The target is a ubiquitin family protein from Parabasalia, with the sequence: MLIYVHTVSGRKHQLEVEPSITIAAIKEELLQREGISIEQQRLLFRGQNLTDNQTVETAHISAGEVLHMVLALRAG

The starting design is an antibody Fv, numbered sequentially along each chain: VH: QVHLVQSGAEVKEPGSSVTVSCKASGGFEGQILDSWVRQAPGQGLEWMGGIMPKYNFTTSAQRFQGRVTFTADESTTTVYMDLSSLRSDDTAVYYCARDELRVTYVGDGLTAEIRESWGQGTLVTVSS VL: EIVMTQSPATLSLSSGERATLSCRASRSVLSFLAWYQQKPGQAPRLLIYDGSKRNTGFSARFAGSGSGTEFTLTISSLQSEDSAIYYCQQNDLVDPWTFGQGTKVEIK

This is the structural model for those sequences.
């Protein structure tokens, strides 16, 4: 199924994935495309942080949906 | 440089609620996390939680879950912290702080810079 | 929750001396560690982020180092304007953020 990841830089990635893919594996694919370390990546879906052990299926991500990648650089 | 202006000091009764507002000179585009930090008199800093308005994402420290809420109004570029069931040990200065991530592509990679701003603080006094 | 422990509680030094402040995390925070400077009656200011990156507006006399559980802030030549309380903060996105209790730096 097709899903999308929008990065903080405005780049948009189309991913062909199986429902069983883990969030960790998605982050690894984004590392290959963007060069952003796994430790810096956070994936948000419908206002919630996705954890590495979730899958597209267990997170209830349907075809055509958008994940937002944000970076772990913060102060405050 | 973004400026954060907070609402004025408040005196509250135990068991009541307070809302502190934080108006920003810039909007919520990009990666922006607005955090709330409090400091009781003579004490250290305590992180309460925050909001990323663009992503409708909120987070809070476990000790405040159930009685703190963070909201944002995009049209007025204002974030709000609501704290309920007030007690005397909630007496503190409440700060809002903004973490803005600036991302720039250079021909061989991505660079990122953090811009950080603090509000002036809001004293909330809970009478005993 | 991750406990941040700072030492010493108070550091009293003469102008021109080297100040060394320690911050320990109860478990690894990788490089997600910031240092803040707070002067009386003022909001905190971000001094160091990402363990060692100095924020704009601070002198090169300030240096952050360390990773994992052990972090250090060094002020190479202490000046009167450096008198303040310094807080470390872990800020790993997926856990509640926590501050250390602070180290007060004062000039004799």
């Amino acid at each position: 199924m097709l899903i999308y990841v929008h990065t903080v830089s405005g780049r948009k990635h189309q991913l062909e994935v199986e429902p069983s893919i883990t969030i960790a594996a998605i982050k690894e694919e984004l590392l290959q495309r963007e060069g952003i370390s796994i430790e810096q990546q956070r994936l948000l879906f419908r206002g919630q942080n996705l954890t590495d052990n979730q899958t597209v299926e267990t997170a209830h991500i349907s075809a055509g949906e958008v994940l937002h990648m944000v970076l772990a650089l913060r102060a405050g | 440089q973004v400026h954060l202006v907070q609402s004025g000091a408040e005196v509250k009764e135990p068991g009541s609620s307070v809302t502190v507002s934080c108006k920003a000179s810039g909007g919520f585009e990009g990666q922006i996390l607005d955090s709330w930090v409090r400091q009781a008199p003579g004490q250290g800093l305590e992180w309460m939680g925050g909001i990323m308005p663009k992503y409708n994402f909120t987070t809070s420290a476990q000790r405040f879950q159930g009685r703190v809420t963070f909201t944002a109004d995009e049209s007025t570029t204002t974030v709000y912290m609501d704290l309920s069931s007030l007690r005397s040990d909630d007496t503190a200065v409440y700060y809002c702080a903004r973490d803005e991530l600036r991302v720039t592509y250079v021909g061989d990679g991505l660079t990122a810079e953090i811009r950080e701003s603090w509000g002036q603080g809001t004293l909330v006094t809970v009478s005993s | 929750e991750i406990v941040m422990t700072q030492s010493p509680a108070t550091l009293s030094l003469s102008s021109g001396e080297r100040a060394t402040l320690s911050c320990r995390a109860s478990r690894s925070v990788l490089s997600f560690l910031a240092w803040y400077q707070q002067k009386p009656g003022q909001a905190p200011r971000l001094l160091i982020y990402d363990g060692s990156k100095r924020n704009t507006g601070f002198s090169a006399r300030f240096a952050g180092s360390g990773s994992g559980t052990e972090f250090t802030l060094t002020i190479s030549s202490l000046q009167s304007e450096d008198s303040a309380i310094y807080y470390c903060q872990q800020n790993d996105l997926v856990d509640p953020w926590t501050f250390g209790q602070g180290t007060k730096v004062e000039i004799k």

All structures and changes in binding described here are computational predictions, not laboratory measurements.

Trial 1 introduces heavy G30N in CDR-H1 and ranks far lower than the starting design, which remains the running best. The glycine has no stable contact with the target, and the variant cannot be placed on the target reliably, so contacts do not explain the loss. The loop may need a backbone conformation that glycine adopts more easily.

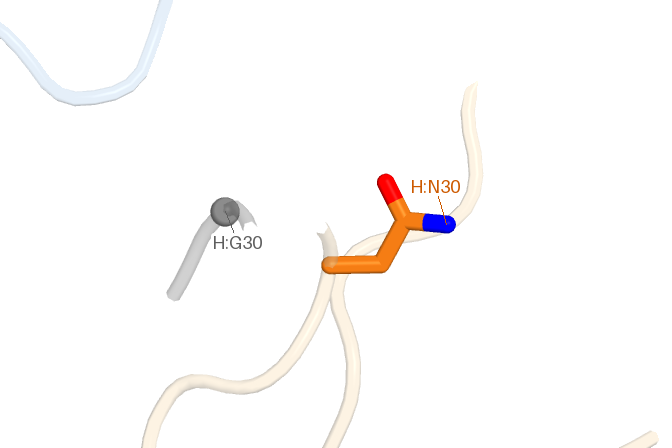
Heavy G30N overlaid on the earlier pose, with the old residue gray and the new one orange; target residues, blue in other close-ups, are too distant to appear. These views use one predicted model apiece and draw its polar contacts as dashes; the discussion ignores those that don't recur across predictions.

Trial 2, light N91V in CDR-L3, is expected to enhance affinity. The asparagine forms a hydrogen bond to the backbone of target R74, whereas the valine rests against R74 and A75 in the target's C-terminal tail. Heavy L101 also gains contact with target R74, while light L30 loses target E39. A compact nonpolar side chain probably fits the tail well enough to outweigh the lost hydrogen bond. The mutation is carried forward.

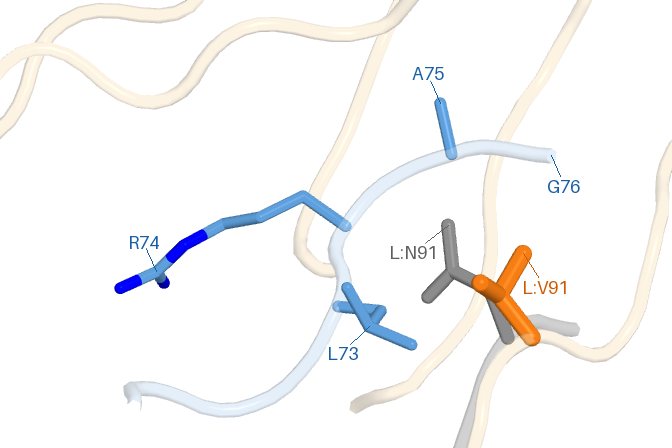
Light N91V with target L73, R74, A75 and G76.

In trial 3, heavy Y55V in CDR-H2 is expected to reduce affinity sharply and is discarded. The tyrosine covers L44, H68 and V70, a largely hydrophobic patch on the target's sheet. Valine retains the latter two but no longer reaches L44. Nearby, heavy M52 trades target L73 for V70, light L93 picks up target L73, and heavy L110 loses target I36. Valine is apparently too small to span the patch as the aromatic ring does.

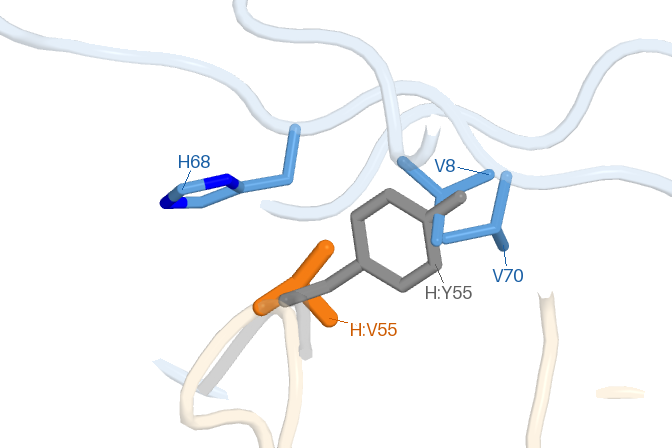
Heavy Y55V with target V8, H68 and V70, the earlier binder overlaid on the new pose.

Trial 4 combines light L93M and light W97M in CDR-L3, and the pair ranks higher than the running best. In that design light L93 has no persistent target contact, but methionine here reaches R42, L44 and V70 on the target's sheet and L73 in its tail. Light M97 preserves the tryptophan's contacts with target L73 and G76, and light Q89 gains packing against target G76. A flexible, unbranched side chain plausibly suits the space between sheet and tail, although neither mutation is tested alone. Both enter the running best.

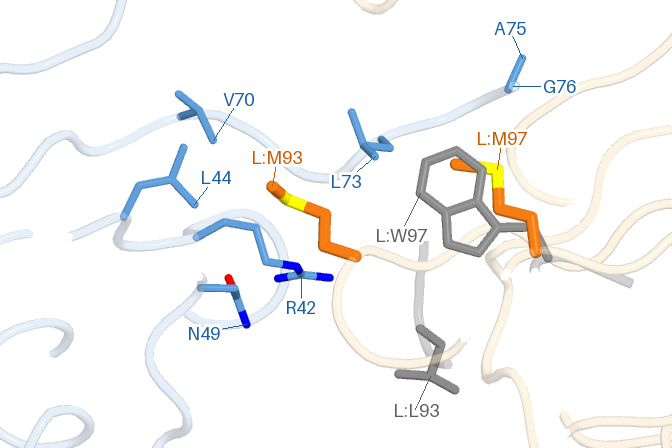
Light L93M and W97M with target R42, L44, N49, V70, L73, A75 and G76, the earlier binder overlaid on the new pose.

Heavy L33F in CDR-H1, tested in trial 5, leaves predicted affinity essentially unchanged. Both side chains lie against target L73. Heavy S35 gains a hydrogen bond to the backbone of target G76 and heavy M52 meets target V70, while light D50 loses its packing against target R74. The site seems to accept a larger hydrophobic group without net benefit, and leucine is retained.

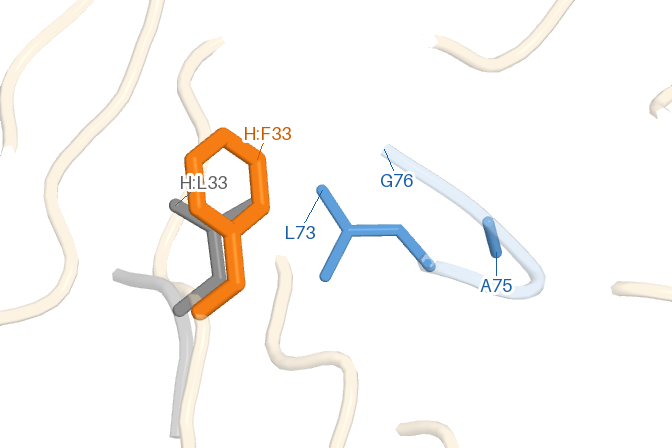
Heavy L33F with target L73, A75 and G76.

Trial 6 pairs light D50Q in CDR-L2 with light V91F in CDR-L3 and ranks lower. The aspartate's salt bridge to target R74 gives way to a glutamine hydrogen bond with that residue's backbone and contact with target L73. Where valine touches target L73, R74 and A75, phenylalanine only grazes L73. The pose shifts, and heavy L33, S35 and D99 lose tail contacts, though light D92 gains a salt bridge to target R42. Lost charge, added bulk or both could be responsible, and neither mutation is kept.

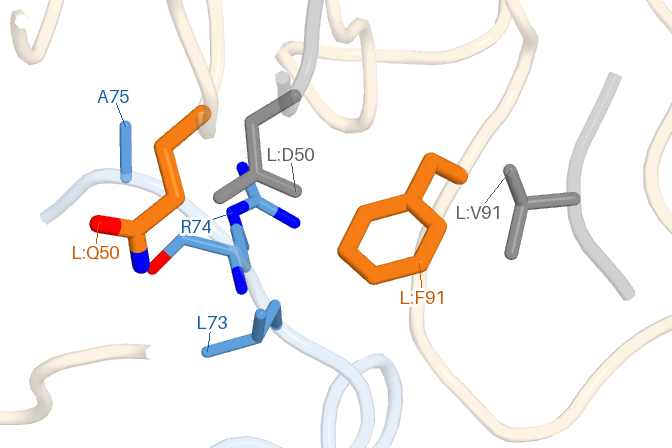
Light D50Q and V91F with target L73, R74 and A75.

In trial 7, heavy Y55E together with the framework mutation light Y49L is expected to reduce affinity greatly. The glutamate still meets target L44, H68 and V70, and the leucine adds target A75 to the existing R74 contact. However, the binder moves, and heavy S35, heavy D99 and light Y36 lose interactions with the target's last two residues. Placing a carboxylate on a hydrophobic patch is probably costly, but its effect cannot be separated from that of the light chain mutation. The running best stands.

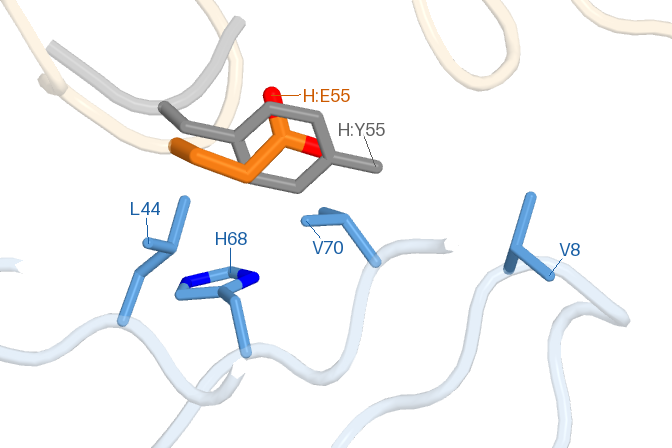
Heavy Y55E with target V8, L44, H68 and V70.

Trial 8, light G51A in CDR-L2, ranks about level with the running best and is not adopted. Neither residue makes a consistent target contact, and the added methyl group appears to be accommodated without disturbing the interface.

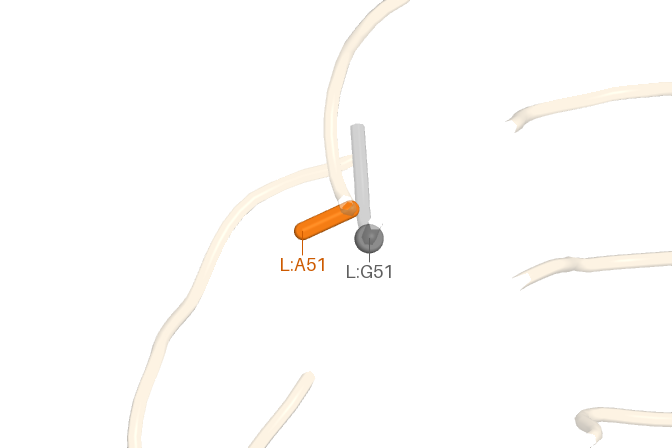
Light G51A, with no target residue near enough to be shown.

Trial 9 shortens a CDR-H3 side chain with heavy L101A, which is expected to reduce affinity. Leucine lies against target L71 and R74, where the last strand runs into the tail, and alanine reaches neither. A new hydrogen bond from heavy D99 to the backbone of target R74 apparently does not make up for the missing nonpolar surface. Leucine stays.

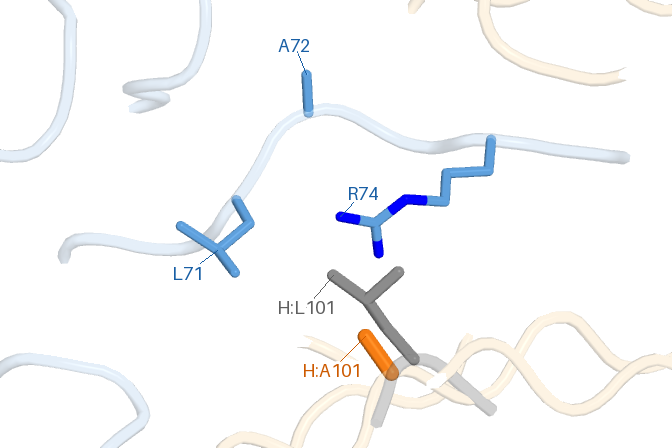
Heavy L101A with target L71, A72 and R74.

With light Y49W in the framework, trial 10 ranks lower than the running best. Tyrosine sits against target R74, whereas tryptophan contacts target L73 instead. Light D50, heavy L33 and heavy S35 all lose packing against the tail. New interactions, including a salt bridge from light D92 to target R42, do not restore the ranking. The larger ring may disturb the seating of the tail, and the mutation is dropped.

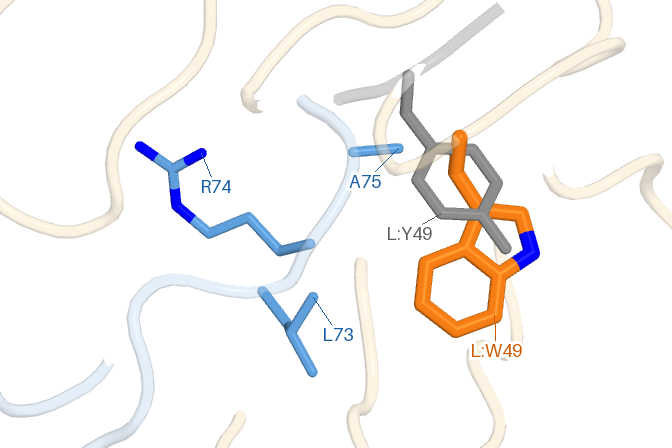
Light Y49W with target L73, R74 and A75.

In trial 11, heavy I114Q in CDR-H3 is expected to have little effect on affinity. Glutamine contacts target R74 as isoleucine does, which suggests that a medium-sized polar side chain can flank the arginine about as well as a nonpolar one. The running best keeps isoleucine.

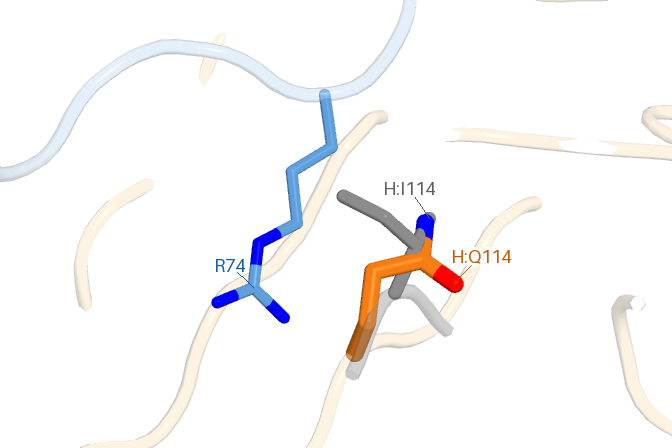
Heavy I114Q with target R74.

Trial 12 removes a charge from CDR-H3 through heavy D99N, and the ranking is essentially unchanged. Asparagine maintains the contact with target A75, and heavy S35 gains a hydrogen bond to the backbone of target G76. The negative charge thus seems dispensable when size and polarity are conserved. The mutation is not carried forward.

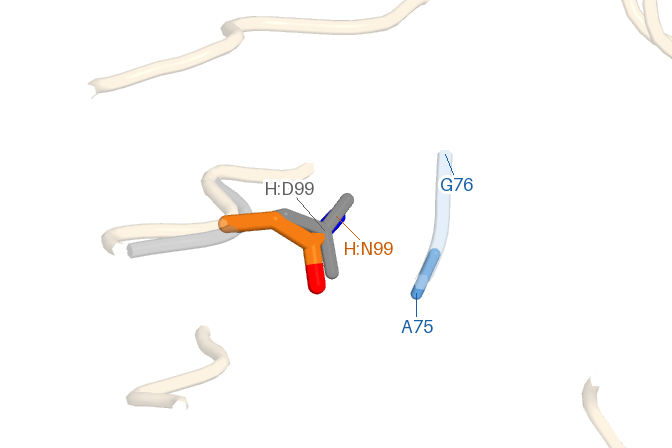
Heavy D99N with target A75 and G76.

Heavy L33Y, in trial 13, ranks on a par with the running best. Tyrosine keeps the contact with target L73. Heavy S35 and D99 gain hydrogen bonds to the tail's backbone and heavy M52 reaches target V70, but heavy D99 loses target A75 and light D50 loses both its packing and its salt bridge with target R74. As with phenylalanine, gains and losses may cancel, and leucine remains.

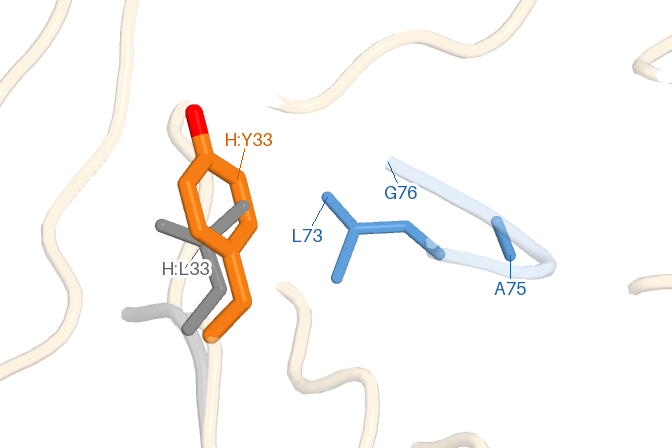
Heavy L33Y with target L73, A75 and G76.

Trial 14 tests heavy F57L in CDR-H2, which is expected to reduce affinity. Leucine preserves the contact with target L44 and adds one with target G47, so the contacts alone do not account for the result. A flat aromatic ring may cover this edge of the hydrophobic patch better than a branched chain does. Phenylalanine is retained.

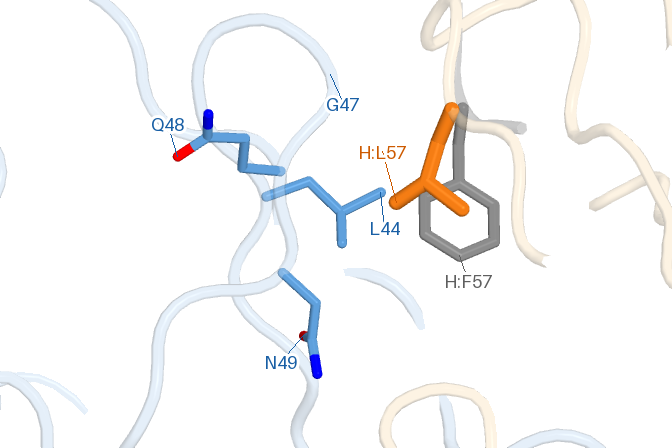
Heavy F57L with target L44, G47, Q48 and N49.

In trial 15, heavy N56Q in CDR-H2 makes no appreciable difference to predicted affinity. Both amides only brush target G47, consistent with a peripheral position where an extra methylene finds little to engage. The running best is unchanged.

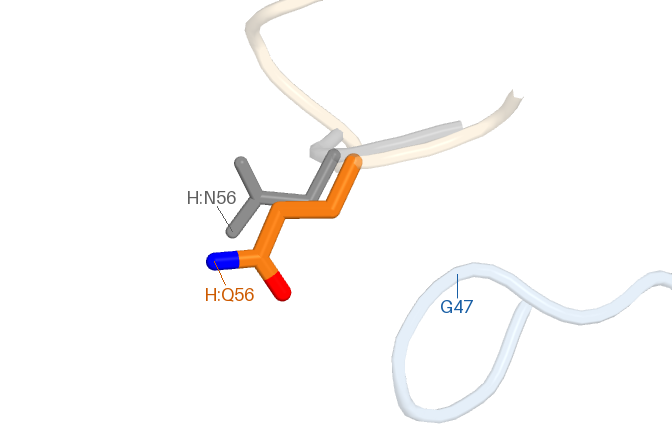
Heavy N56Q with target G47.

Trial 16 joins heavy A112V in CDR-H3 with light K53N in CDR-L2 and ranks about the same as the running best. Valine turns a marginal contact with target R74 into a fuller one, while light position 53 has no lasting target contact with either residue. Further packing may add little around an arginine that is already well surrounded. Neither mutation is adopted.

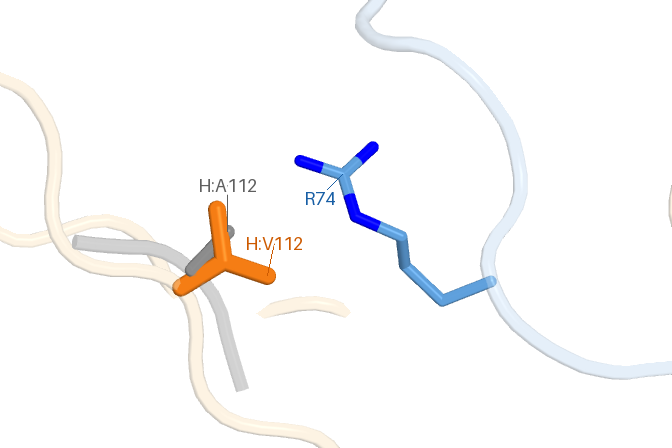
Heavy A112V with target R74.

In trial 17, heavy D99L and heavy I114Y, both in CDR-H3, together rank far lower. Leucine loses the aspartate's contact with target A75 and scarcely reaches target L73, and tyrosine contacts that same L73 in place of target R74. The pose changes, and heavy L33, heavy S35 and light Y49 lose their tail contacts. Since an amide is tolerated at each position, added bulk or lost polarity may be displacing the tail, though the two mutations are not tested separately. Both are discarded.

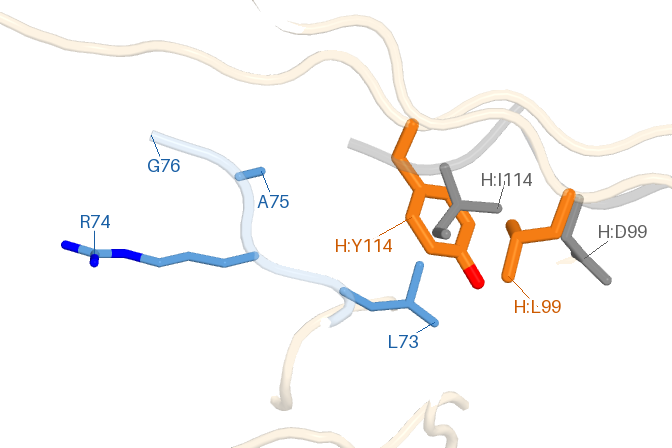
Heavy D99L and I114Y with target L73, R74, A75 and G76.

The best design overall is that of trial 4, which carries light N91V, L93M and W97M. It ranks far higher than the starting design, and its interface is predicted with confidence. Its sequence is: VH: QVHLVQSGAEVKEPGSSVTVSCKASGGFEGQILDSWVRQAPGQGLEWMGGIMPKYNFTTSAQRFQGRVTFTADESTTTVYMDLSSLRSDDTAVYYCARDELRVTYVGDGLTAEIRESWGQGTLVTVSS VL: EIVMTQSPATLSLSSGERATLSCRASRSVLSFLAWYQQKPGQAPRLLIYDGSKRNTGFSARFAGSGSGTEFTLTISSLQSEDSAIYYCQQVDMVDPMTFGQGTKVEIK

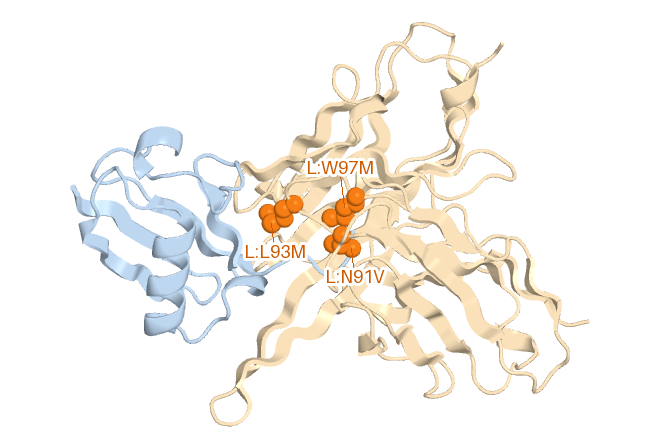
The final complex, with the target pale blue, the binder pale orange and the side chains that differ from the starting design as orange spheres.

The predictions favor a binder that covers the target's hydrophobic sheet around L44, H68 and V70 while enclosing its tail from L73 to G76. On the sheet, aromatic residues are preferred at heavy 55 and 57, and heavy Q31, which is never varied, hydrogen bonds to the backbone of target L71. Along the tail, the favored residues are a compact valine at light 91 and a leucine at heavy 101, long enough to reach target L71 and R74. Methionines at light 93 and 97 are favored as a pair, the former linking sheet and tail. Target R74 is flanked by light Y49, light D50 and heavy I114, although one variant loses the salt bridge there without ranking lower. Heavy 33 accepts leucine or an aromatic ring, heavy 99 aspartate or asparagine, and heavy 114 isoleucine or glutamine.

The predictions disfavor smaller side chains at heavy 55, 57 and 101, tryptophan at light 49, and asparagine in place of heavy G30. Evidence from paired mutations, which is less specific, also argues against a negative charge at heavy 55 and against bulkier residues at light 91, heavy 99 and heavy 114. Extra contacts alone do not ensure higher predicted affinity, and the favored designs keep the sheet covered and the end of the tail seated between the heavy and light chains.